A lone tyrosine is the only aromatic residue in this binding site, a mostly helical surface rich in acidic side chains. The target is a bacterial HEAT repeat domain-containing protein, and the binder is a nanobody (VHH).

Target sequence: MQGELKEMIADFMQKGFLENMIDMFKHDTSLYSITGDLLRDERVRVRIGVAALLEELQKERPLEARLALTSLLPLLRDNNPAVRGDAAYLIATVGGREGLESLKPLLNDPEPQVAEIVRDILDEE

Starting nanobody: QLQLVESGGGLVQAGGSLRLSCTASGFTRIMGWFRQGPGKEREFVASITVSRGRTYYADSVKGRFTISRDNAKNTLYLQMNSLKSEDTAVYYCAATERYLFSGEQFVLGVQYWGKGTRVTVSS

In silico complex, binder last:
């Protein structure tokens, strides 16, 4: 069941089992589809774990890490500005040129901190 | 590998002032200071965003400490005024390349630590 797998992965991230998570994603790329849900987890350590995971997978398997883009893109329209801001960072990390293009509308985000994150990201690229 | 080099620690009398510096060898998005007193856990002191200079402070230092940054020199500062014996600690420069929304996430998201600089406040 995908819900049970998502909860198990969230628990592993909360506990800091990053190397295990890296190995799981290398073995089963269908797991990239849950990264968006993990970024909405209420536990800060889970959200930081998603960032650490995707950063490492981008280094090792950049073509596969791009698969996270589909699950992250909807978060740019989330009602919670923290989710929009964190998603923008991760999309920039793994999404290539397509990801960076998707961030441009958030330059006008109603939350000033989200617009600031996106402006800084785009100015660096 | 990004490196952080602190300086400016030393011995100072209570009520005095001291300024710490930290130079980063590369790109960062958030920098900050933590400290660890004798027998205590490392605790957050202050942080600043590199791009727009947004600052956050622990309650115990508000009004006495000021964090700032010189972007041209890639150098972080902590101006410590009205020092108390409780401020005695090793002070660590901290940094991250992650640009996550919540300021409290910096505490958990530090990627790089300096070696620390000792501050001793005598009475």
């Amino acid at each position: 069941m995908q819900g049970e797998l998502k909860e198990m992965i969230a628990d592993f991230m909360q506990k800091g089992f990053l190397e295990n998570m890296i190995d799981m994603f290398k073995h089963d790329t269908s797991l990239y589809s849950i990264t968006g849900d993990l970024l909405r987890d209420e536990r800060v350590r889970v959200r930081i774990g998603v960032a650490a995971l995707l950063e490492e997978l981008q280094k090792e398997r950049p073509l596969e890490a791009r698969l996270a883009l589909t699950s992250l893109l909807p978060l740019l329209r989330d009602n919670n500005p923290a989710v929009r801001g964190d998603a923008a960072y991760l999309i920039a990390t793994v999404g290539g040129r397509e990801g960076l293009e998707s961030l441009k509308p958030l330059l006008n985000d109603p939350e000033p901190q989200v617009a600031e994150i996106v402006r800084d990201i785009l100015d660096e690229e | 590998q990004l490196q952080l080099v602190e300086s400016g620690g030393g011995l100072v009398q209570a009520g005095g002032s001291l300024r710490l510096s930290c130079t980063a060898s590369g790109f960062t998005r958030i920098m900050g200071w933590f400290r660890q007193g004798p027998g205590k856990e490392r605790e957050f002191v202050a942080s600043i965003t590199v791009s727009r200079g947004r600052t956050y402070y622990a309650d115990s230092v508000k009004g006495r400490f000021t964090i700032s940054r010189d972007n041209a020199k890639n150098t972080l500062y902590l101006q410590m005024n009205s020092l108390k014996s409780e401020d005695t600690a090793v002070y660590y420069c901290a940094a991250t390349e992650r640009y996550l929304f919540s300021g409290e996430q910096f505490v958990l998201g530090v990627q790089y630590w300096g070696k620390g600089t000792r501050v001793t406040v005598s009475s």

Numbering runs sequentially along each chain, not by an antibody scheme. Structures and outcomes are computed, not measured, with each effect judged by comparing scores of predicted interfaces. Each candidate mutates the incumbent, the best binder so far, and is compared with it.

Q: What do p.Phe101Tyr and p.Gln105Glu do to the starting design?

A: Predicted affinity rises sharply, and this candidate becomes the incumbent. Binder Glu105 trades contact with target Val44 for Ile48 and a salt bridge to Arg47, despite lying near acidic Asp86. Binder Tyr101 stays against target Pro81 and Ala82, while its backbone hydrogen bond moves from Asp86 to Gln113. The new charge pair plausibly helps, but neither mutation is tested alone.

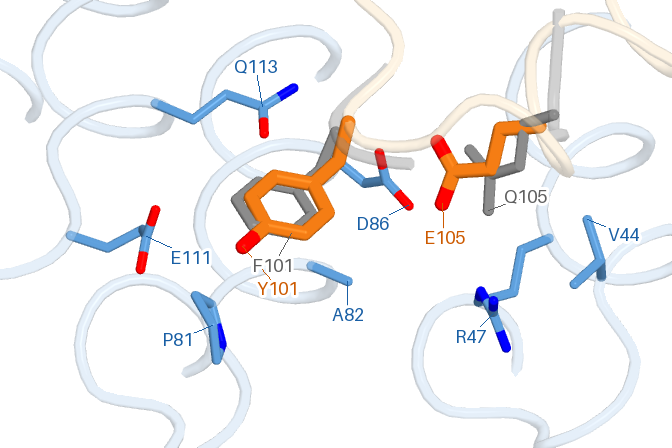
Mutations p.Phe101Tyr and p.Gln105Glu near target Arg47, Pro81, Asp86 and Gln113, with old side chains gray, new ones orange and target residues blue. Here and below, any dashes link polar atoms that lie close in one sampled model; the text follows the consensus of the predictions, so the two can differ.

Q: How does p.Leu100Phe fare with p.Glu105Gln?

A: The candidate is a far poorer predicted binder. Binder Phe100 rests against target Ile48 and Ala51, where leucine only grazed the surface, but neutral Gln105 loses the bridge to target Arg47. Added nonpolar contact apparently cannot replace that pairing.

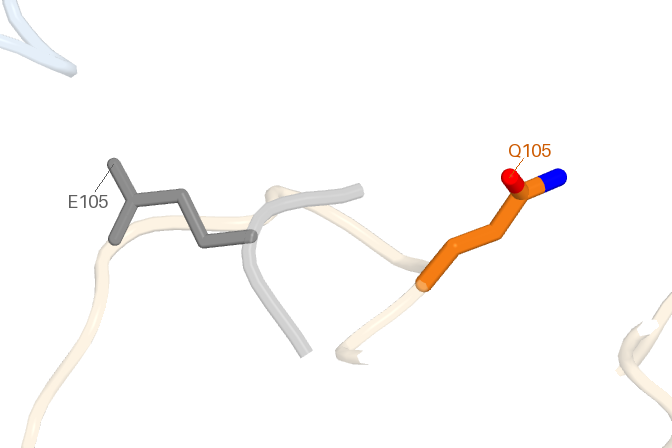
Mutation p.Glu105Gln, with the incumbent laid onto the new pose and no target residue near enough to draw.

Q: What about p.Arg29Leu with p.Arg54Ser?

A: By the model, binding is much less likely. The binder's arginines formed salt bridges with target Glu124 and Glu116, respectively, which neither replacement can do. The candidate cannot be placed reliably, so its contacts are unknown.

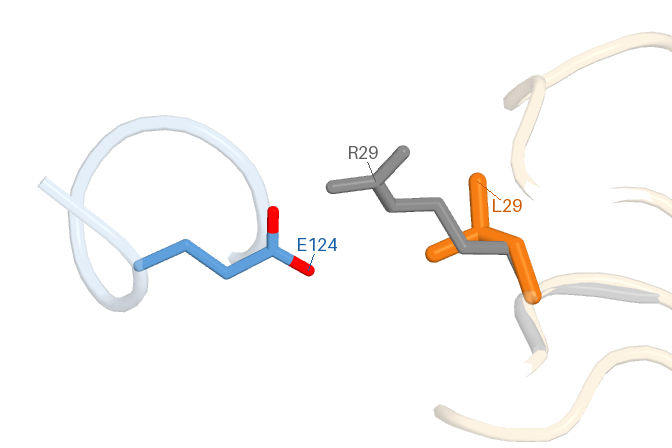
Mutation p.Arg29Leu laid onto the incumbent's pose, beside target Glu124.

Q: And if p.Arg29Leu accompanies p.Leu108Tyr?

A: Predicted affinity falls steeply. The arginine facing target Glu124 is removed, and a bulky ring replaces the leucine lying against target Val44 and Arg45. With the pose uncertain, either change could be responsible.

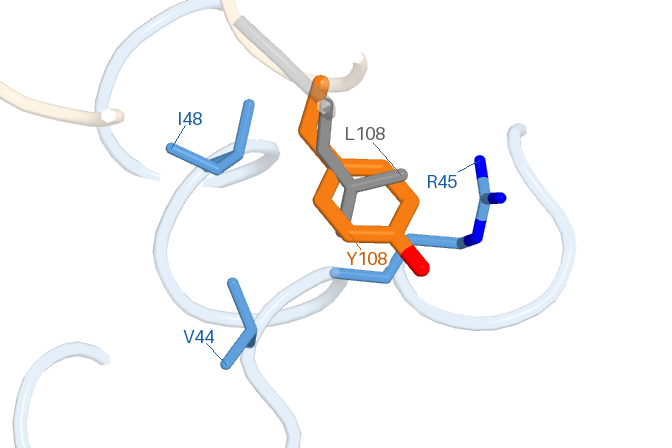
Mutation p.Leu108Tyr laid onto the incumbent's pose, beside target Val44, Arg45 and Ile48.

Q: What follows from p.Phe27Met and p.Arg29Thr?

A: The pair is computed to be strongly unfavorable, and no dependable pose emerges. Binder Phe27 only brushed target Glu124, whereas binder Arg29 paired with its charge. The recurring losses suggest that this arginine matters, although it has not been changed alone.

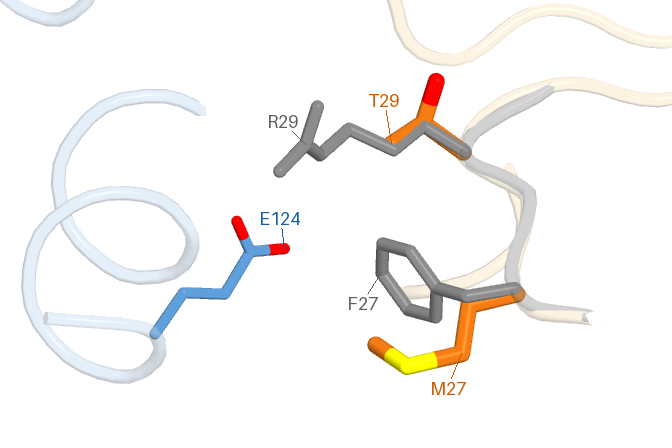
Mutations p.Phe27Met and p.Arg29Thr laid onto the incumbent's pose, beside target Glu124.

Q: How do p.Arg54Tyr and p.Gly109Lys compare with the incumbent?

A: They are far inferior by the score. Binder Tyr54 touches target Glu116 without the former salt bridge, and binder Lys109 reaches target Ile48. Binder Arg52 also loses its bridge to target Asp120, so weaker pairing with the acidic helix is a likely cause.

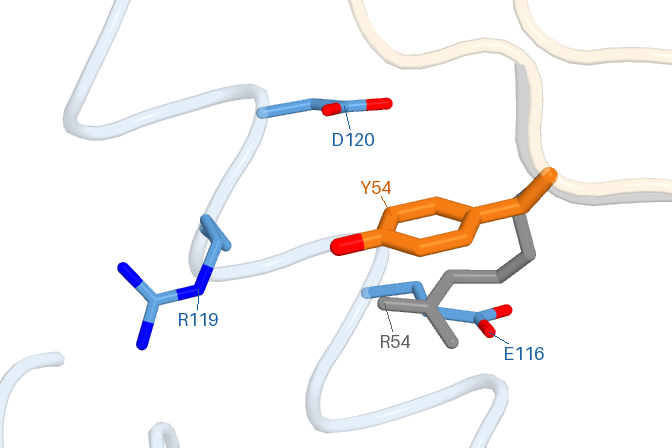
Mutation p.Arg54Tyr near target Glu116, Arg119 and Asp120, with the incumbent laid onto the new pose.

Q: What happens with p.Ser51Arg and p.Glu105Gln?

A: Predicted affinity falls. Binder Arg51 replaces a hydrogen bond to target Asp120 with salt bridges to Asp120 and Asp123. Binder Gln105 hydrogen-bonds to target Asp86 but gives up Arg47, a loss that may outweigh those gains.

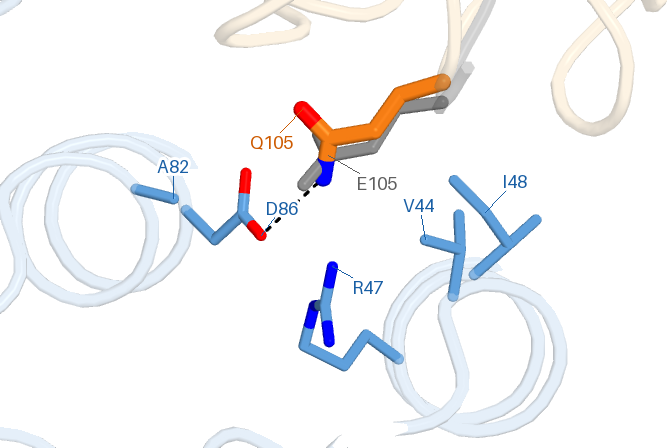
Mutation p.Glu105Gln among target Val44, Arg47, Ile48 and Asp86.

Q: Where do p.Arg52Lys and p.Glu105Met lead?

A: They make a much poorer predicted binder. Binder Lys52 loses the bridge to target Asp120 and sits near positive Arg119, while binder Met105 merely skims target Val44 and Arg47. Keeping a charge, as lysine does, need not keep its partner.

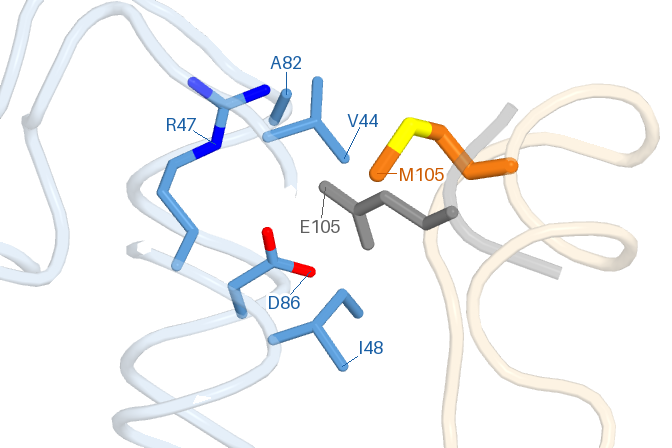
Mutation p.Glu105Met among target Val44, Arg47, Ile48 and Asp86.

Q: What is the effect of p.Tyr99Lys with p.Leu108His?

A: It is computed to be highly unfavorable. Binder Lys99 turns a hydrogen bond with target Glu124 into a salt bridge but loses Ile117, and binder His108 keeps target Val44 without Arg45. A new charge pair may be poor compensation for a ring's packing.

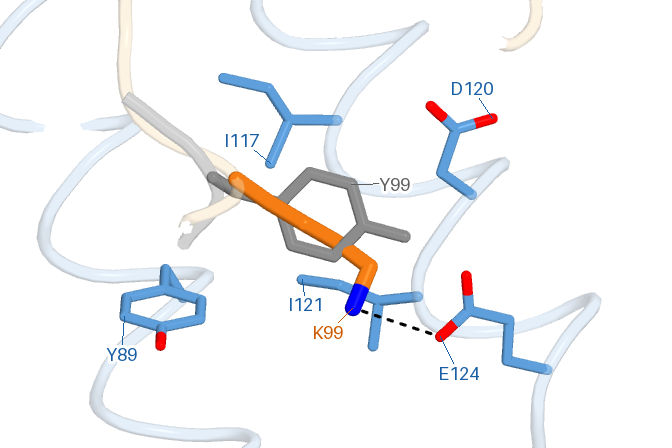
Mutation p.Tyr99Lys beside target Tyr89, Ile117, Asp120 and Glu124.

Q: How does p.Ser51Arg fare with p.Leu108Glu?

A: This candidate is superior by the score and becomes the incumbent. Binder Arg51 again bridges target Asp120 and Asp123, where serine offered a hydrogen bond. Binder Glu108 keeps target Val44 and Arg45 and adds Ile48. Since Arg51 makes the same contacts in both its candidates, the earlier setback probably came from p.Glu105Gln.

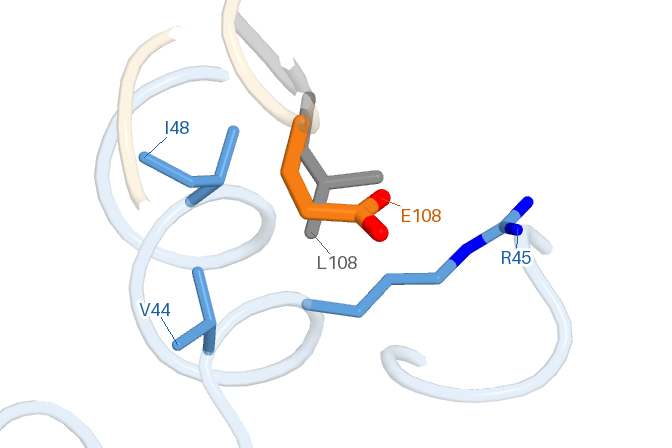
Mutation p.Leu108Glu beside target Val44, Arg45 and Ile48.

Q: What do p.Arg51Glu and p.Tyr56Pro bring?

A: The model finds this candidate far less likely to bind and cannot settle on a pose. Binder Glu51 would face like charges at target Asp120 and Asp123. Proline removes the tyrosine that hydrogen-bonded to target Gln113 and may also distort the binder's backbone.

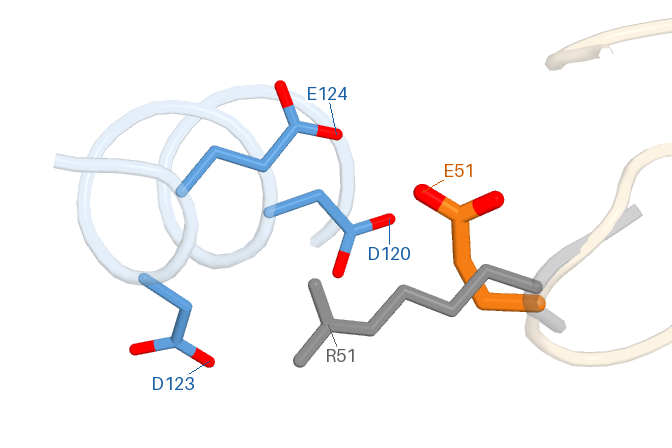
Mutation p.Arg51Glu laid onto the incumbent's pose, near target Asp120, Asp123 and Glu124.

Q: What about p.Arg52Asn with p.Arg54Thr?

A: The result is a poorer predicted binder. Binder Asn52 hydrogen-bonds to target Glu116, but binder Thr54 finds no lasting partner. The arginines' bridges to target Asp120 and Glu116 vanish, which a new one from binder Glu108 to target Arg45 seemingly cannot offset.

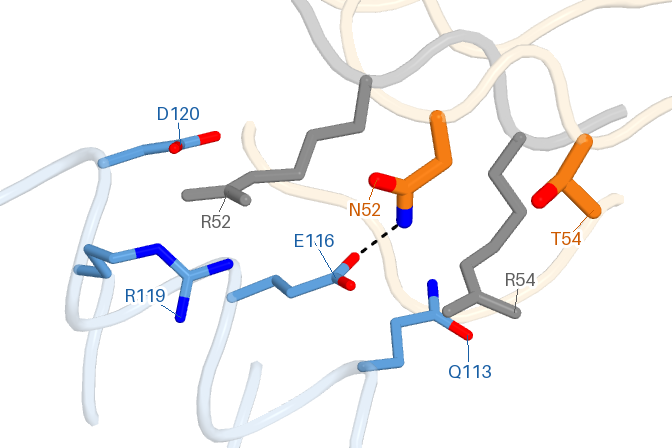
Mutations p.Arg52Asn and p.Arg54Thr near target Gln113, Glu116, Arg119 and Asp120.

Q: How do p.Arg98Met and p.Tyr99Trp perform?

A: Predicted affinity drops a long way. Binder Met98 leaves target Tyr89 and the Glu55 salt bridge for Ile48 and Ala51. Binder Trp99 keeps most of tyrosine's contacts but loses target Glu124. The cost cannot be divided between them.

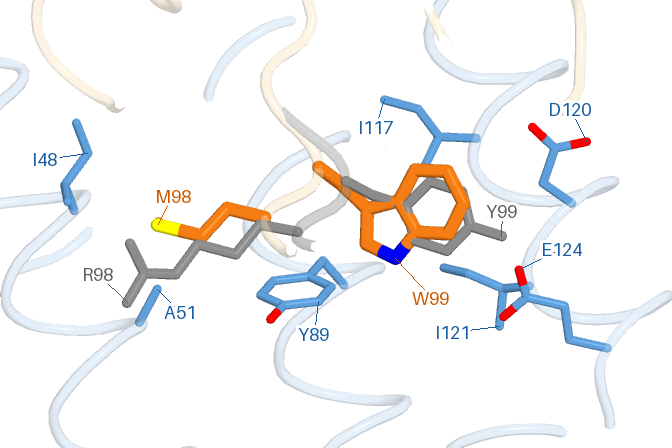
Mutations p.Arg98Met and p.Tyr99Trp among target Ile48, Ala51, Tyr89, Ile117 and Glu124.

Q: What comes of p.Tyr99His and p.Glu108Leu?

A: By the score, the candidate is greatly inferior. Binder His99 still lies against target Tyr89 and Ile117 but lacks the hydrogen bond to Glu124, and binder Leu108 loses target Ile48. Tyrosine's combination of ring and hydroxyl may be hard to imitate.

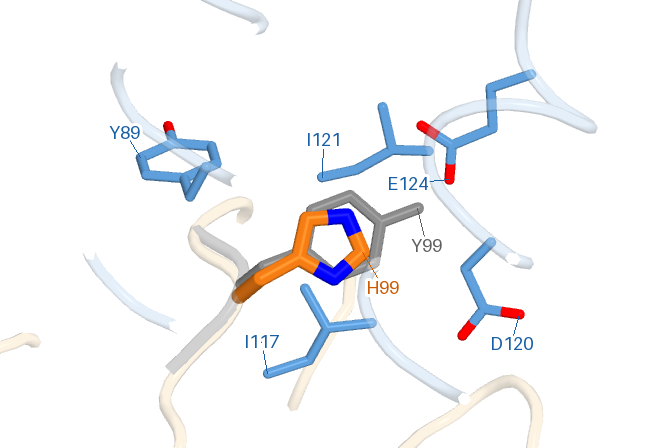
Mutation p.Tyr99His beside target Tyr89, Ile117, Asp120 and Glu124.

Q: And p.Arg54Tyr together with p.Tyr56Leu?

A: Binding becomes less likely, by the model. Binder Tyr54 stays against target Gln113 but cannot form the Glu116 salt bridge, and binder Leu56 gives up the hydrogen bond to target Gln113. Both polar links are plausible contributors.

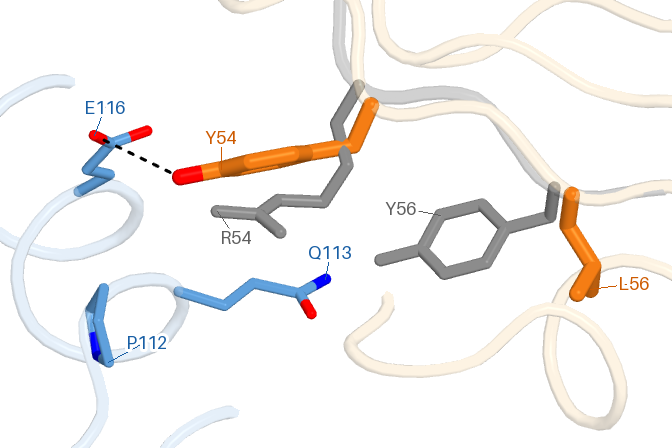
Mutations p.Arg54Tyr and p.Tyr56Leu near target Pro112, Gln113 and Glu116.

Q: What happens with p.Arg98Asn and p.Gly103Leu?

A: Predicted affinity rises, and both mutations are kept. Binder Asn98 retains target Tyr89 but loses the Glu55 bridge, while binder position 103 has no consistent contact before or after. Binder Tyr99 shifts its hydrogen bond from target Glu124 to Asp120. These contacts do not clearly explain the gain.

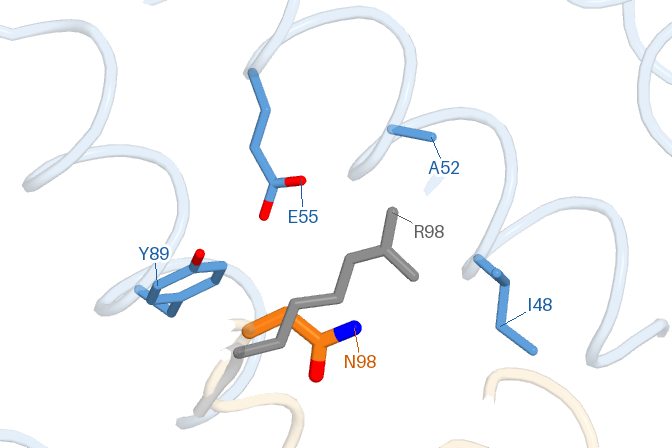
Mutation p.Arg98Asn near target Ile48, Ala52, Glu55 and Tyr89.

Q: How does p.Tyr56Asn fare with p.Glu105Phe?

A: The combination is computed to be very unfavorable. Binder Asn56 scarcely reaches target Gln113, losing the hydrogen bond. Binder Phe105 holds none of glutamate's contacts with target Val44, Arg47 and Ile48, again suggesting that an acid suits this position.

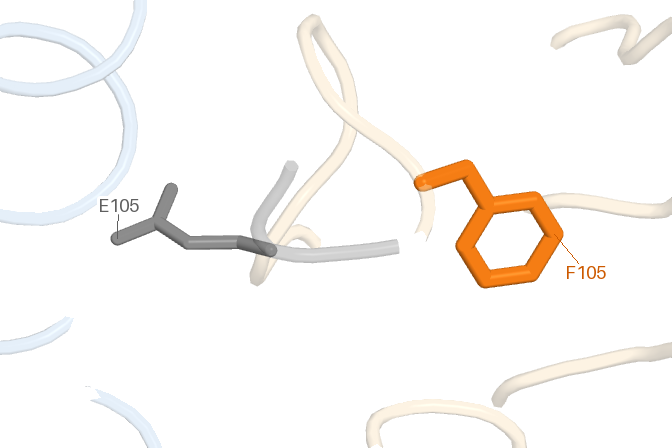
Mutation p.Glu105Phe, with the incumbent laid onto the new pose and no target residue near enough to draw.

The best design overall carries p.Ser51Arg, p.Arg98Asn, p.Phe101Tyr, p.Gly103Leu, p.Gln105Glu and p.Leu108Glu. It is a far better predicted binder than the start, with a confidently modelled interface.

Final nanobody: QLQLVESGGGLVQAGGSLRLSCTASGFTRIMGWFRQGPGKEREFVASITVRRGRTYYADSVKGRFTISRDNAKNTLYLQMNSLKSEDTAVYYCAATENYLYSLEEFVEGVQYWGKGTRVTVSS

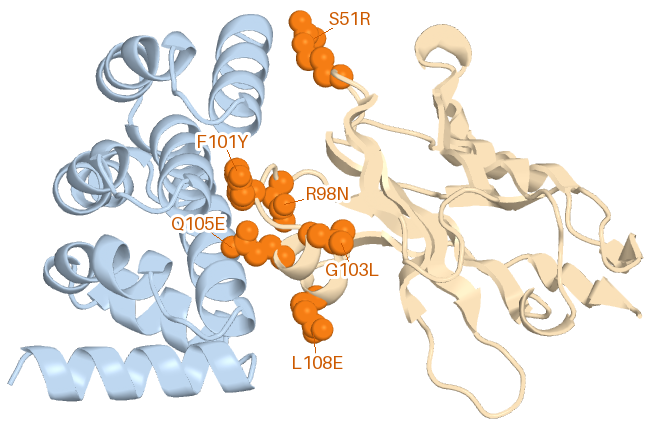
The whole final complex, with the target pale blue, the binder pale orange and side chains that differ from the start as orange spheres.

The predictions favor arginines at binder positions 29, 51, 52 and 54, facing the acidic stretch of target Glu116, Asp120, Asp123 and Glu124. They also favor glutamate at binder position 105, opposite target Arg47. Between these charged regions, binder Tyr99 covers target Tyr89 and Ile117, binder Leu100 meets target Ile48 and Ala51, and binder Tyr101 nestles by target Pro81, Ala82 and Val114. Binder Tyr56 adds a hydrogen bond to target Gln113.

Because the mutations come in pairs, each positional preference is an inference. The bridge to target Glu55 appears dispensable, and glutamate is accommodated at binder position 108. The predictions argue against replacing the binder's arginines along the acidic helix, placing an acid opposite that helix, neutralizing binder Glu105, or exchanging binder Tyr56 or Tyr99.